Student: The site on this target, an ECF-subfamily RNA polymerase sigma-70 factor from Eubacteriales, mixes oily and aromatic side chains with charged ones. How does a 71-residue minibinder cover the first kind while accommodating the second?

The target: MKDQEFFDRVESVRKKLYAIAYPYFNSESMAVDAVDEAIYKGYLKKKQLKQPQFFETWLVRILMNVCNTKYKHYKKQVGIEELPEDASPSEIENLPLKEALMKLPEKYRQVILLKFFGGYTIVEIAELTECPQGTVATRMRKALGLLRMELEEEEVA

The starting binder: MTKAEKRAEEVFEQAKEIIEELEAASGGKKFSPRQLLSVYSSLAGYLYANDPDEDERVELRSLIRREVYGE

Computed backbone of the complex, before any changes:
Amino acid sequence: MKDQEFFDRVESVRKKLYAIAYPYFNSESMAVDAVDEAIYKGYLKKKQLKQPQFFETWLVRILMNVCNTKYKHYKKQVGIEELPEDASPSEIENLPLKEALMKLPEKYRQVILLKFFGGYTIVEIAELTECPQGTVATRMRKALGLLRMELEEEEVA
Amino acid sequence: MTKAEKRAEEVFEQAKEIIEELEAASGGKKFSPRQLLSVYSSLAGYLYANDPDEDERVELRSLIRREVYGE
């Protein structure tokens, strides 16, 4: 895969990469860093992708690994820096869906992000997460129930 | 079609499936207008919060309110 083709394909999926990454960190700068790192790692490995039609899922897998590693590191540092660098208004910091997603255990948040922000099927999610399809389906049902409950609680509050 | 209008359509289209699935998960209980506004606004934030164009963000929020409340 030539350099120009790689960057053209990245641009076609860039918005999806950010949408998947943002909920992991509750931090705009960390999400941007994760996406940039994933793109860089993909660039270094682009010759390993033999079938270009799998470009998106291949790059998303790289992003998932980067996000998982950064999320574990972020949790260890204690996320006192919940604000964006530019001191954004509080309504940006308190987006109800974002807060609800952050309350879910990681395995449930992950399937929601891939399904609805990534647009993946249960089969594709099973491949991306290396889990059986039945496990992904069960996690999805539980995740949706938990997310609905969290969104209703935030509405009342 | 304006930039904000295109973005609103993307938000509505992307939100459709998650809203339907969340309603199904609660036995078909419909979201209230305030809950719909919350979901759309949060998704717009995930997709477009980094756009520095305040006028576009203001118009996007207006289009979302129009969709929810039918203005």

Tutor: We can compare each variant with the reference, the best design so far. Every structure and change in binding here is predicted, and none is measured.

Student: How does editing the binder's Glu10 to Asp, Glu21 to Gln and Leu22 to His change binding?

Tutor: It sharply erodes predicted binding, leaving no reliable pose. In the binder's first helix, Glu10 pairs with target Lys15, Glu21 lies against target Phe116 and Leu144, and Leu22 against target Leu144, Leu147 and Arg148. Polar histidine may suit those leucines poorly, but the edits share the blame.

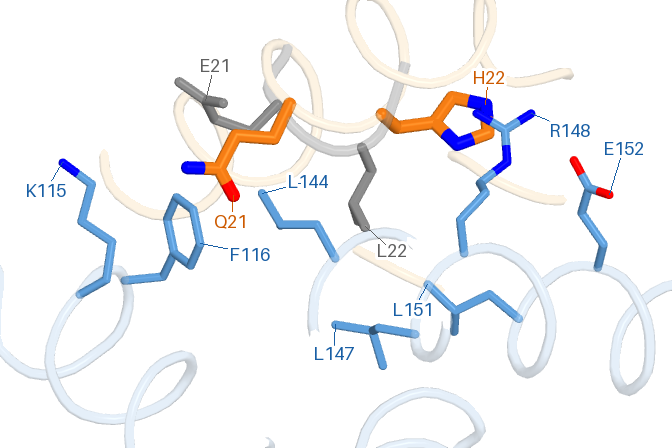
Leu22 to His and Glu21 to Gln, overlaid on the earlier pose near target Phe116, Leu144 and Arg148, with old side chains gray, new ones orange and target residues blue. Each close-up shows one of several predicted models, with close polar atoms joined by dashes; some don't hold up in repeat predictions, and the text doesn't count them.

Student: After Lys29 to Pro and Lys30 to Arg, does it bind more or less avidly?

Tutor: Far less avidly, the prediction says, with no dependable placement. Loop residue Lys29 forms a salt bridge with target Glu152 and a backbone hydrogen bond to Arg148, which Lys30 only grazes. Proline removes the charge and constrains the backbone, a plausible but unisolated cause.

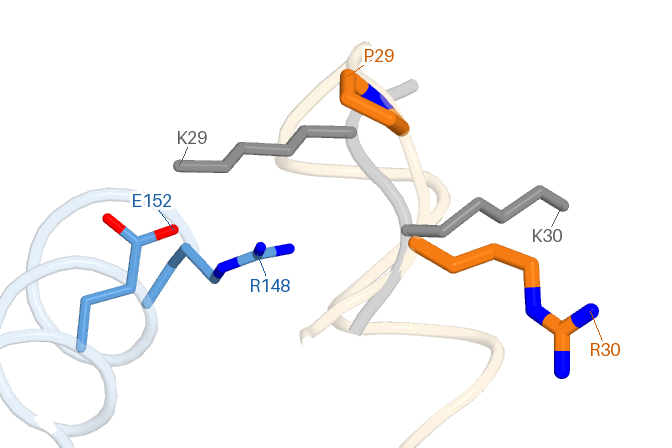
Lys29 to Pro and Lys30 to Arg, overlaid on the earlier pose near target Arg148 and Glu152.

Student: Does Tyr46 to Met improve complementarity?

Tutor: Yes, predicted binding improves, and this becomes the reference. In the second helix, methionine keeps tyrosine's contacts with target Pro23, Leu97, Lys98 and Phe117, though it loses Leu101 and the hydrogen bond to Lys98's backbone. Binder Ser42 gains target Leu95, while binder Glu17 loses its bridge to Lys115. A flexible, nonpolar chain may fit here more easily than a ring.

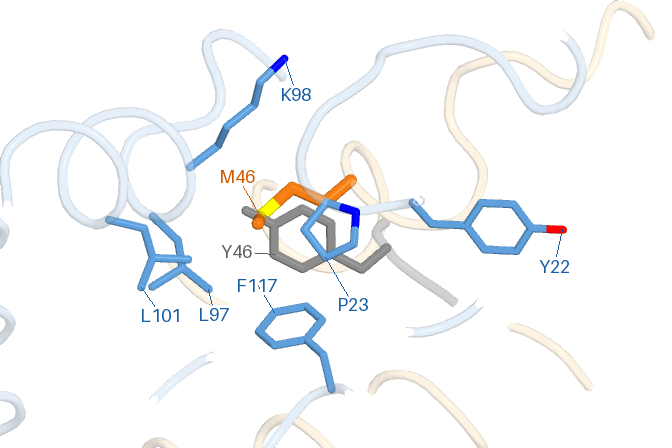
Tyr46 to Met among target Pro23, Leu97, Lys98, Leu101 and Phe117.

Student: What affinity change is expected for Phe31 to Tyr?

Tutor: A decrease. Either ring rests against target Arg148 from the binder's loop, and binder Arg34 even gains a salt bridge with Glu155. The contacts don't explain the loss, though the added hydroxyl could be awkward to bury.

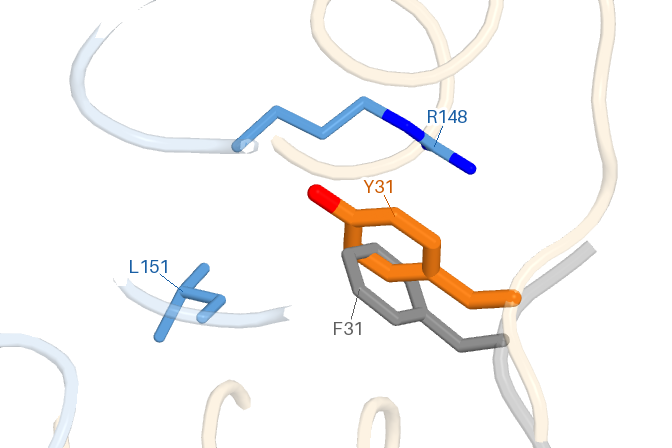
Phe31 to Tyr near target Arg148 and Leu151.

Student: Does Leu22 to Asp weaken or strengthen the grip?

Tutor: It greatly weakens the modelled grip, and no trustworthy pose remains. Leucine sits against target Leu144, Leu147 and Arg148. Aspartate might seem a partner for the arginine, but burying a charge beside the leucines probably costs too much.

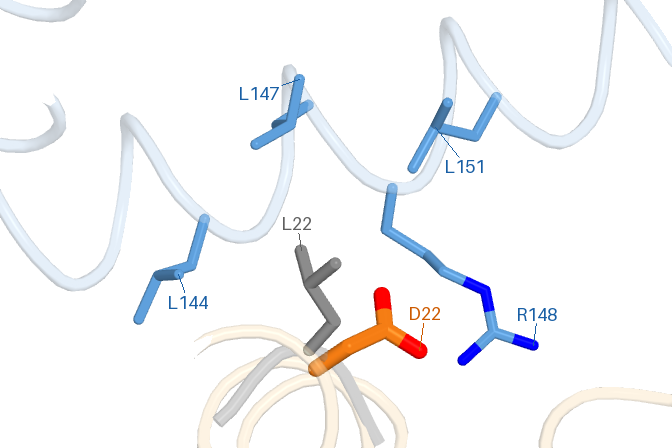
Leu22 to Asp, overlaid on the earlier pose near target Leu144, Leu147 and Arg148.

Student: Does Leu22 to Ile undermine what the reference does well?

Tutor: No, it keeps pace in the prediction, without replacing the reference. Isoleucine touches the same target residues, although binder Ser26 loses its hydrogen bond to Arg148. Nonpolar character seems to matter more here than exact branching.

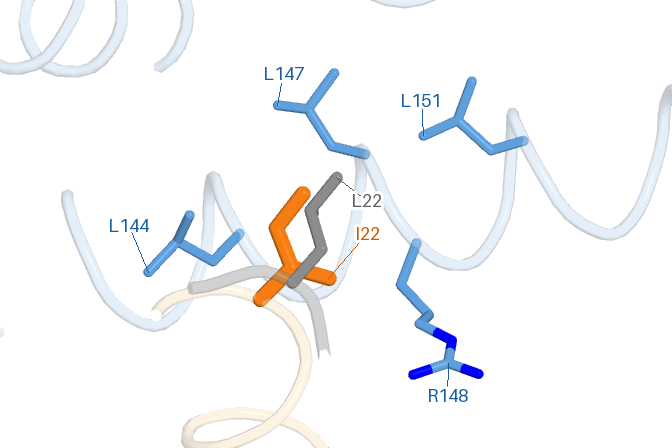
Leu22 to Ile beside target Leu144, Leu147 and Arg148.

Student: What does Glu23 to Ile do to binding?

Tutor: It leaves predicted binding about as is, so the reference stays. Both side chains, on the first helix, merely brush target Arg148. Binder Glu17 regains its bridge to Lys115 and Lys30 adds a backbone hydrogen bond to Arg148, without evident benefit.

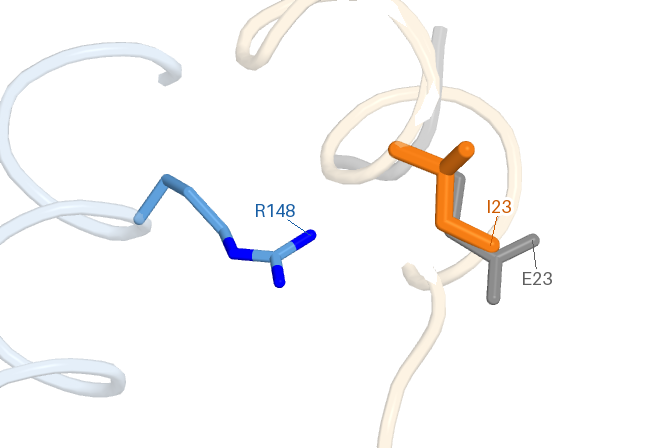
Glu23 to Ile near target Arg148.

Student: And with Glu23 to Leu, is binding more or less avid?

Tutor: Less avid in the model, and the pose becomes uncertain. Glutamate's marginal contact with target Arg148 doesn't explain why leucine fares worse when isoleucine is tolerated.

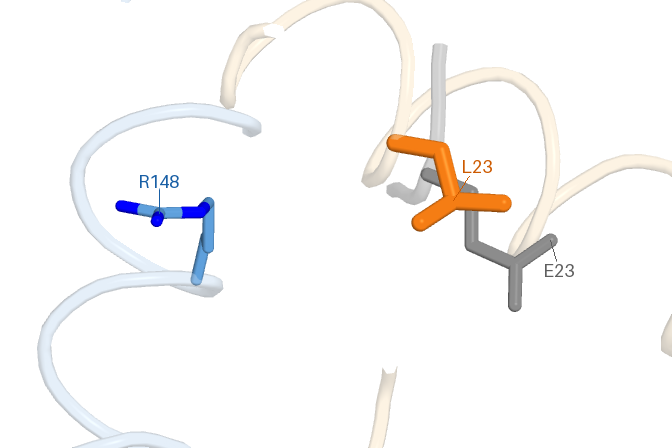
Glu23 to Leu near target Arg148.

Student: Do Ser32 to Thr and Tyr48 to Pro make a better match?

Tutor: Yes, computed binding improves, and both enter the reference. Both lie in loops. Ser32 skims target Glu155, and threonine holds no lasting contact. Tyr48 has no stable partner in the outgoing reference, whereas proline meets target Tyr22. Proline often stacks well on aromatic rings, which may explain the gain, but neither edit is tested alone.

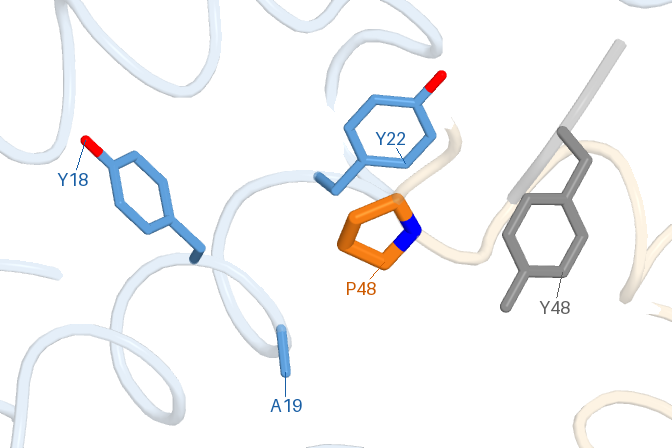
Tyr48 to Pro near target Tyr18, Ala19 and Tyr22, with the old binder overlaid on the new pose.

Student: What is the expected affinity change for Met46 to His with Pro48 to Tyr?

Tutor: A large decrease. Histidine keeps target Phe117 and reaches Ala19, but gives up Leu97 and Lys98, while tyrosine forfeits proline's contact with Tyr22. Binder Leu43 also loses Leu97. Binder Thr32 and Ser38 gain contacts, but these apparently cannot offset the lost nonpolar packing.

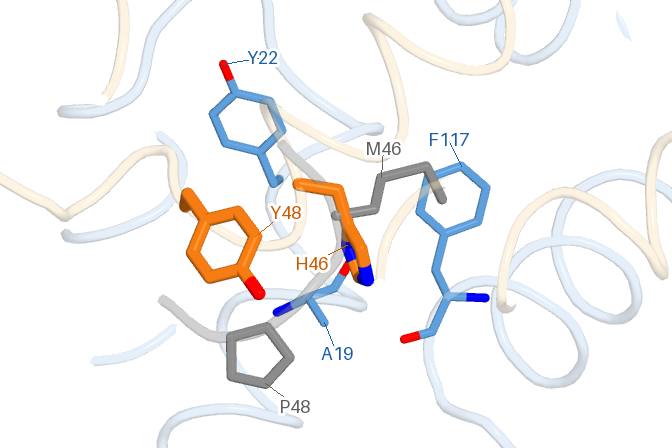
Met46 to His and Pro48 to Tyr near target Ala19, Tyr22 and Phe117, with the old binder overlaid on the new pose.

Student: Does Glu17 to Asp loosen or tighten the hold?

Tutor: Neither, the predicted hold is essentially unchanged, and we keep the reference. The shorter acid still touches target Phe116 from the first helix but loses the salt bridge to Lys115, while binder Thr32 gains a hydrogen bond to Glu155. That bridge appears dispensable.

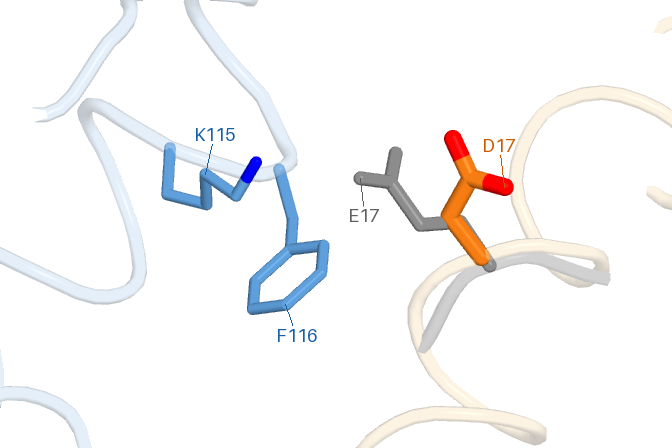
Glu17 to Asp beside target Lys115 and Phe116.

Student: Do Gln14 to Asn and Ser42 to Ala undermine the reference?

Tutor: Yes, severely in the prediction, which finds no convincing pose. Gln14, on the first helix, hydrogen-bonds to the backbone of target Phe116. Ser42, on the second, does so to Leu97 and nestles against it and Leu95. Asparagine may fall short and alanine has no hydroxyl, so either could be responsible.

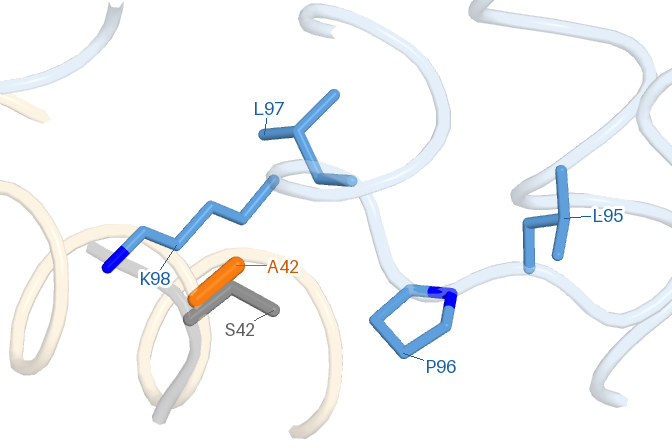
Ser42 to Ala near target Leu95, Pro96, Leu97 and Lys98.

Student: How does Gln14 to Leu change binding?

Tutor: It boosts predicted binding and is carried forward. Leucine trades the backbone hydrogen bond for packing against target Phe116 and Phe117, and binder Lys29 gains packing against Arg148. Covering those aromatic rings seems worth more than the polar bond.

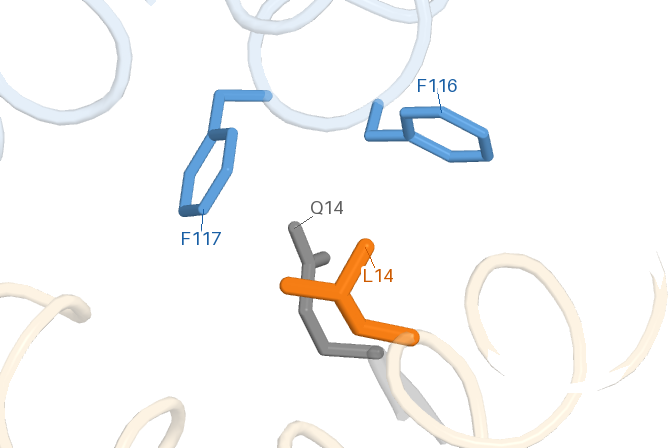
Gln14 to Leu beside target Phe116 and Phe117.

Student: After Glu13 to Ala, Glu21 to Asp and Phe31 to Leu, is binding more or less avid?

Tutor: Apparently neither; computed binding looks unchanged, and the reference stands. Position 13 has no persistent target contact either way. Asp21 keeps target Phe116 and Leu144 and adds a salt bridge with Lys115, while Leu31 keeps Arg148 but loses Leu151. Binder Lys30 and Thr32 add hydrogen bonds. The effects may cancel or simply be small.

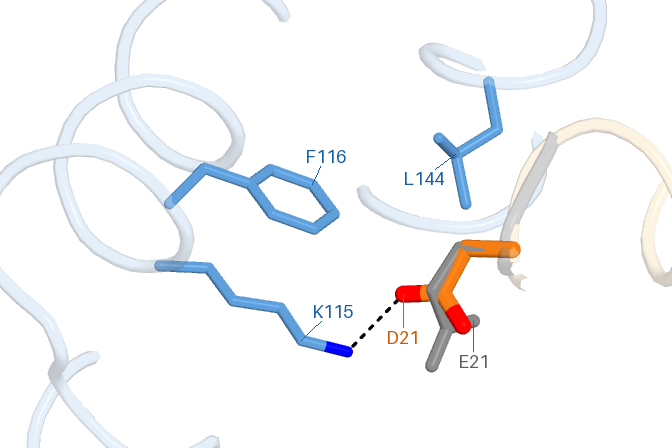
Glu21 to Asp near target Lys115, Phe116 and Leu144.

Student: Do Leu14 to Asn, Glu17 to Ile and Pro48 to Thr improve the fit?

Tutor: No, predicted binding worsens. Asn14 loses target Phe117 and scarcely reaches Phe116, Ile17 leaves Phe116, and Thr48 gives up proline's contacts, here Tyr18, Ala19 and Tyr22. Other contacts shift, with binder Ala49 taking up Tyr22. Uncovering the aromatics probably hurts, though no edit can be singled out.

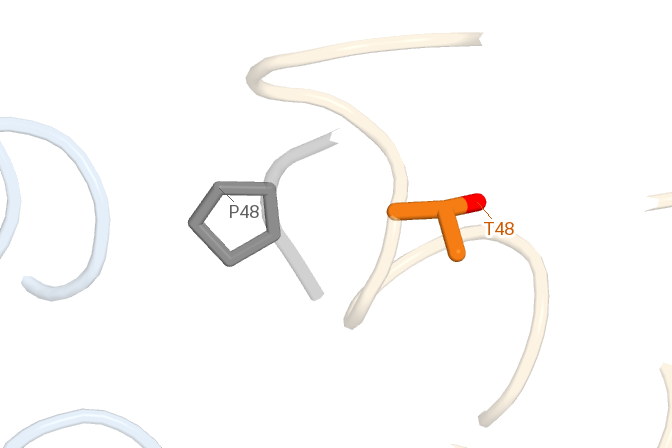
Pro48 to Thr, with the old binder overlaid on the new pose and no target residue near enough to draw.

Student: What affinity change is expected for Glu21 to Asp alone?

Tutor: None to speak of, so glutamate stays. Aspartate preserves the contacts with target Phe116 and Leu144 and adds the Lys115 bridge. Such a pair may gain little because both charges are already well served by water.

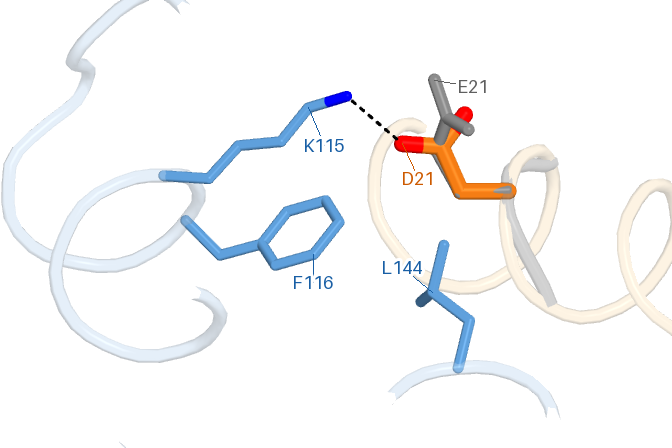
Glu21 to Asp beside target Lys115, Phe116 and Leu144.

Student: Do Ile18 to Met, Ser38 to Ala and Val39 to Ile weaken or strengthen the grip?

Tutor: They strengthen the modelled grip, giving a new reference. On the first helix, Ile18 touches only target Phe116, while methionine also reaches Leu97 and Phe117. On the second, Ala38 settles against Pro96 and Ile39 against Leu151, where their predecessors made glancing contact. Binder Glu21 also gains the Lys115 bridge. Fuller nonpolar packing is the likely reason, with the credit undivided.

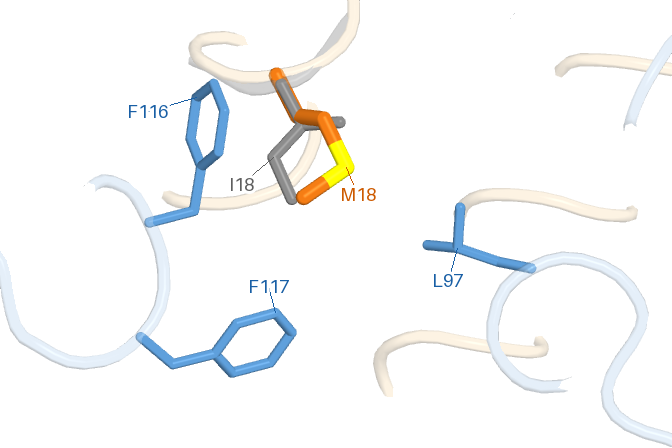
Ile18 to Met among target Leu97, Phe116 and Phe117.

Student: Does Glu21 to Asp undermine this reference?

Tutor: No, its predicted binding keeps pace, and the edit isn't adopted. Both acids now bridge to target Lys115 and touch Phe116 and Leu144, so shortening the chain costs only some packing against the lysine.

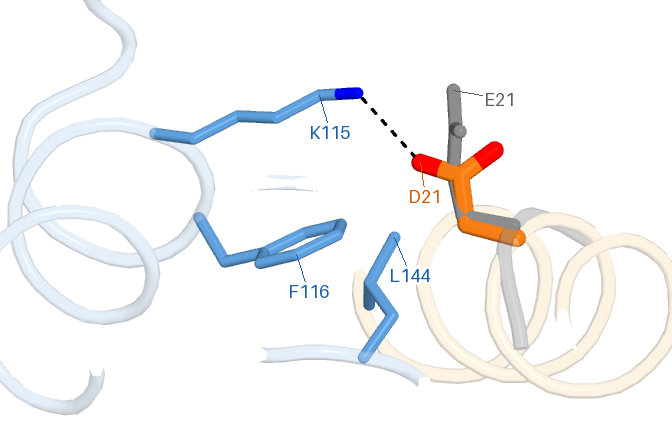
Glu21 to Asp with target Lys115, Phe116 and Leu144.

Student: Which design is best overall?

Tutor: The one carrying Gln14 to Leu, Ile18 to Met, Ser32 to Thr, Ser38 to Ala, Val39 to Ile, Tyr46 to Met and Tyr48 to Pro. It is predicted to bind far better than the start, with a confidently modelled interface.

Its sequence: MTKAEKRAEEVFELAKEMIEELEAASGGKKFTPRQLLAIYSSLAGMLPANDPDEDERVELRSLIRREVYGE

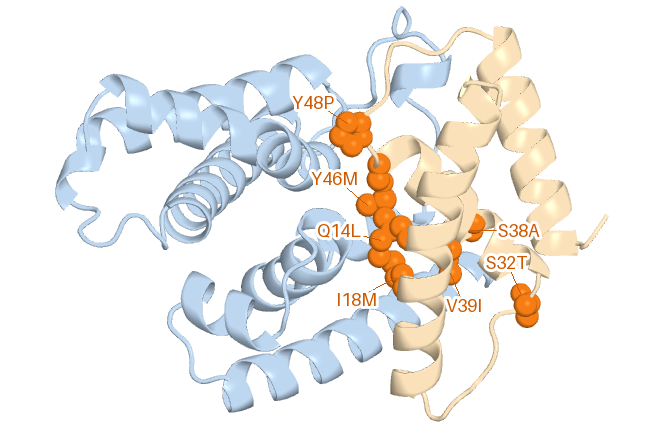
The final complex, with the target pale blue, the binder pale orange and side chains that differ from the start as orange spheres.

Student: So what does this target want from a binder?

Tutor: The predictions favor nonpolar side chains at binder positions 14, 18 and 46, covering target Phe116, Phe117 and Leu97, and leucine or isoleucine at 22 against Leu144 and Leu147. Pro48 by the target's tyrosines, Ala38 by Pro96 and Ile39 by Leu151 belong to favored combinations, as Met18 does, so their individual worth is less certain.

Among the binder's polar residues, it seems prudent to keep Lys29 for target Glu152 and Arg148, and Ser42 for the Leu97 backbone. Either acid serves at 17 or 21, where bridging to Lys115 makes little predicted difference. The predictions argue against aspartate at 22, leucine at 23 and tyrosine at 31, and, from combined edits only, against proline at 29, asparagine at 14 and histidine at 22 or 46.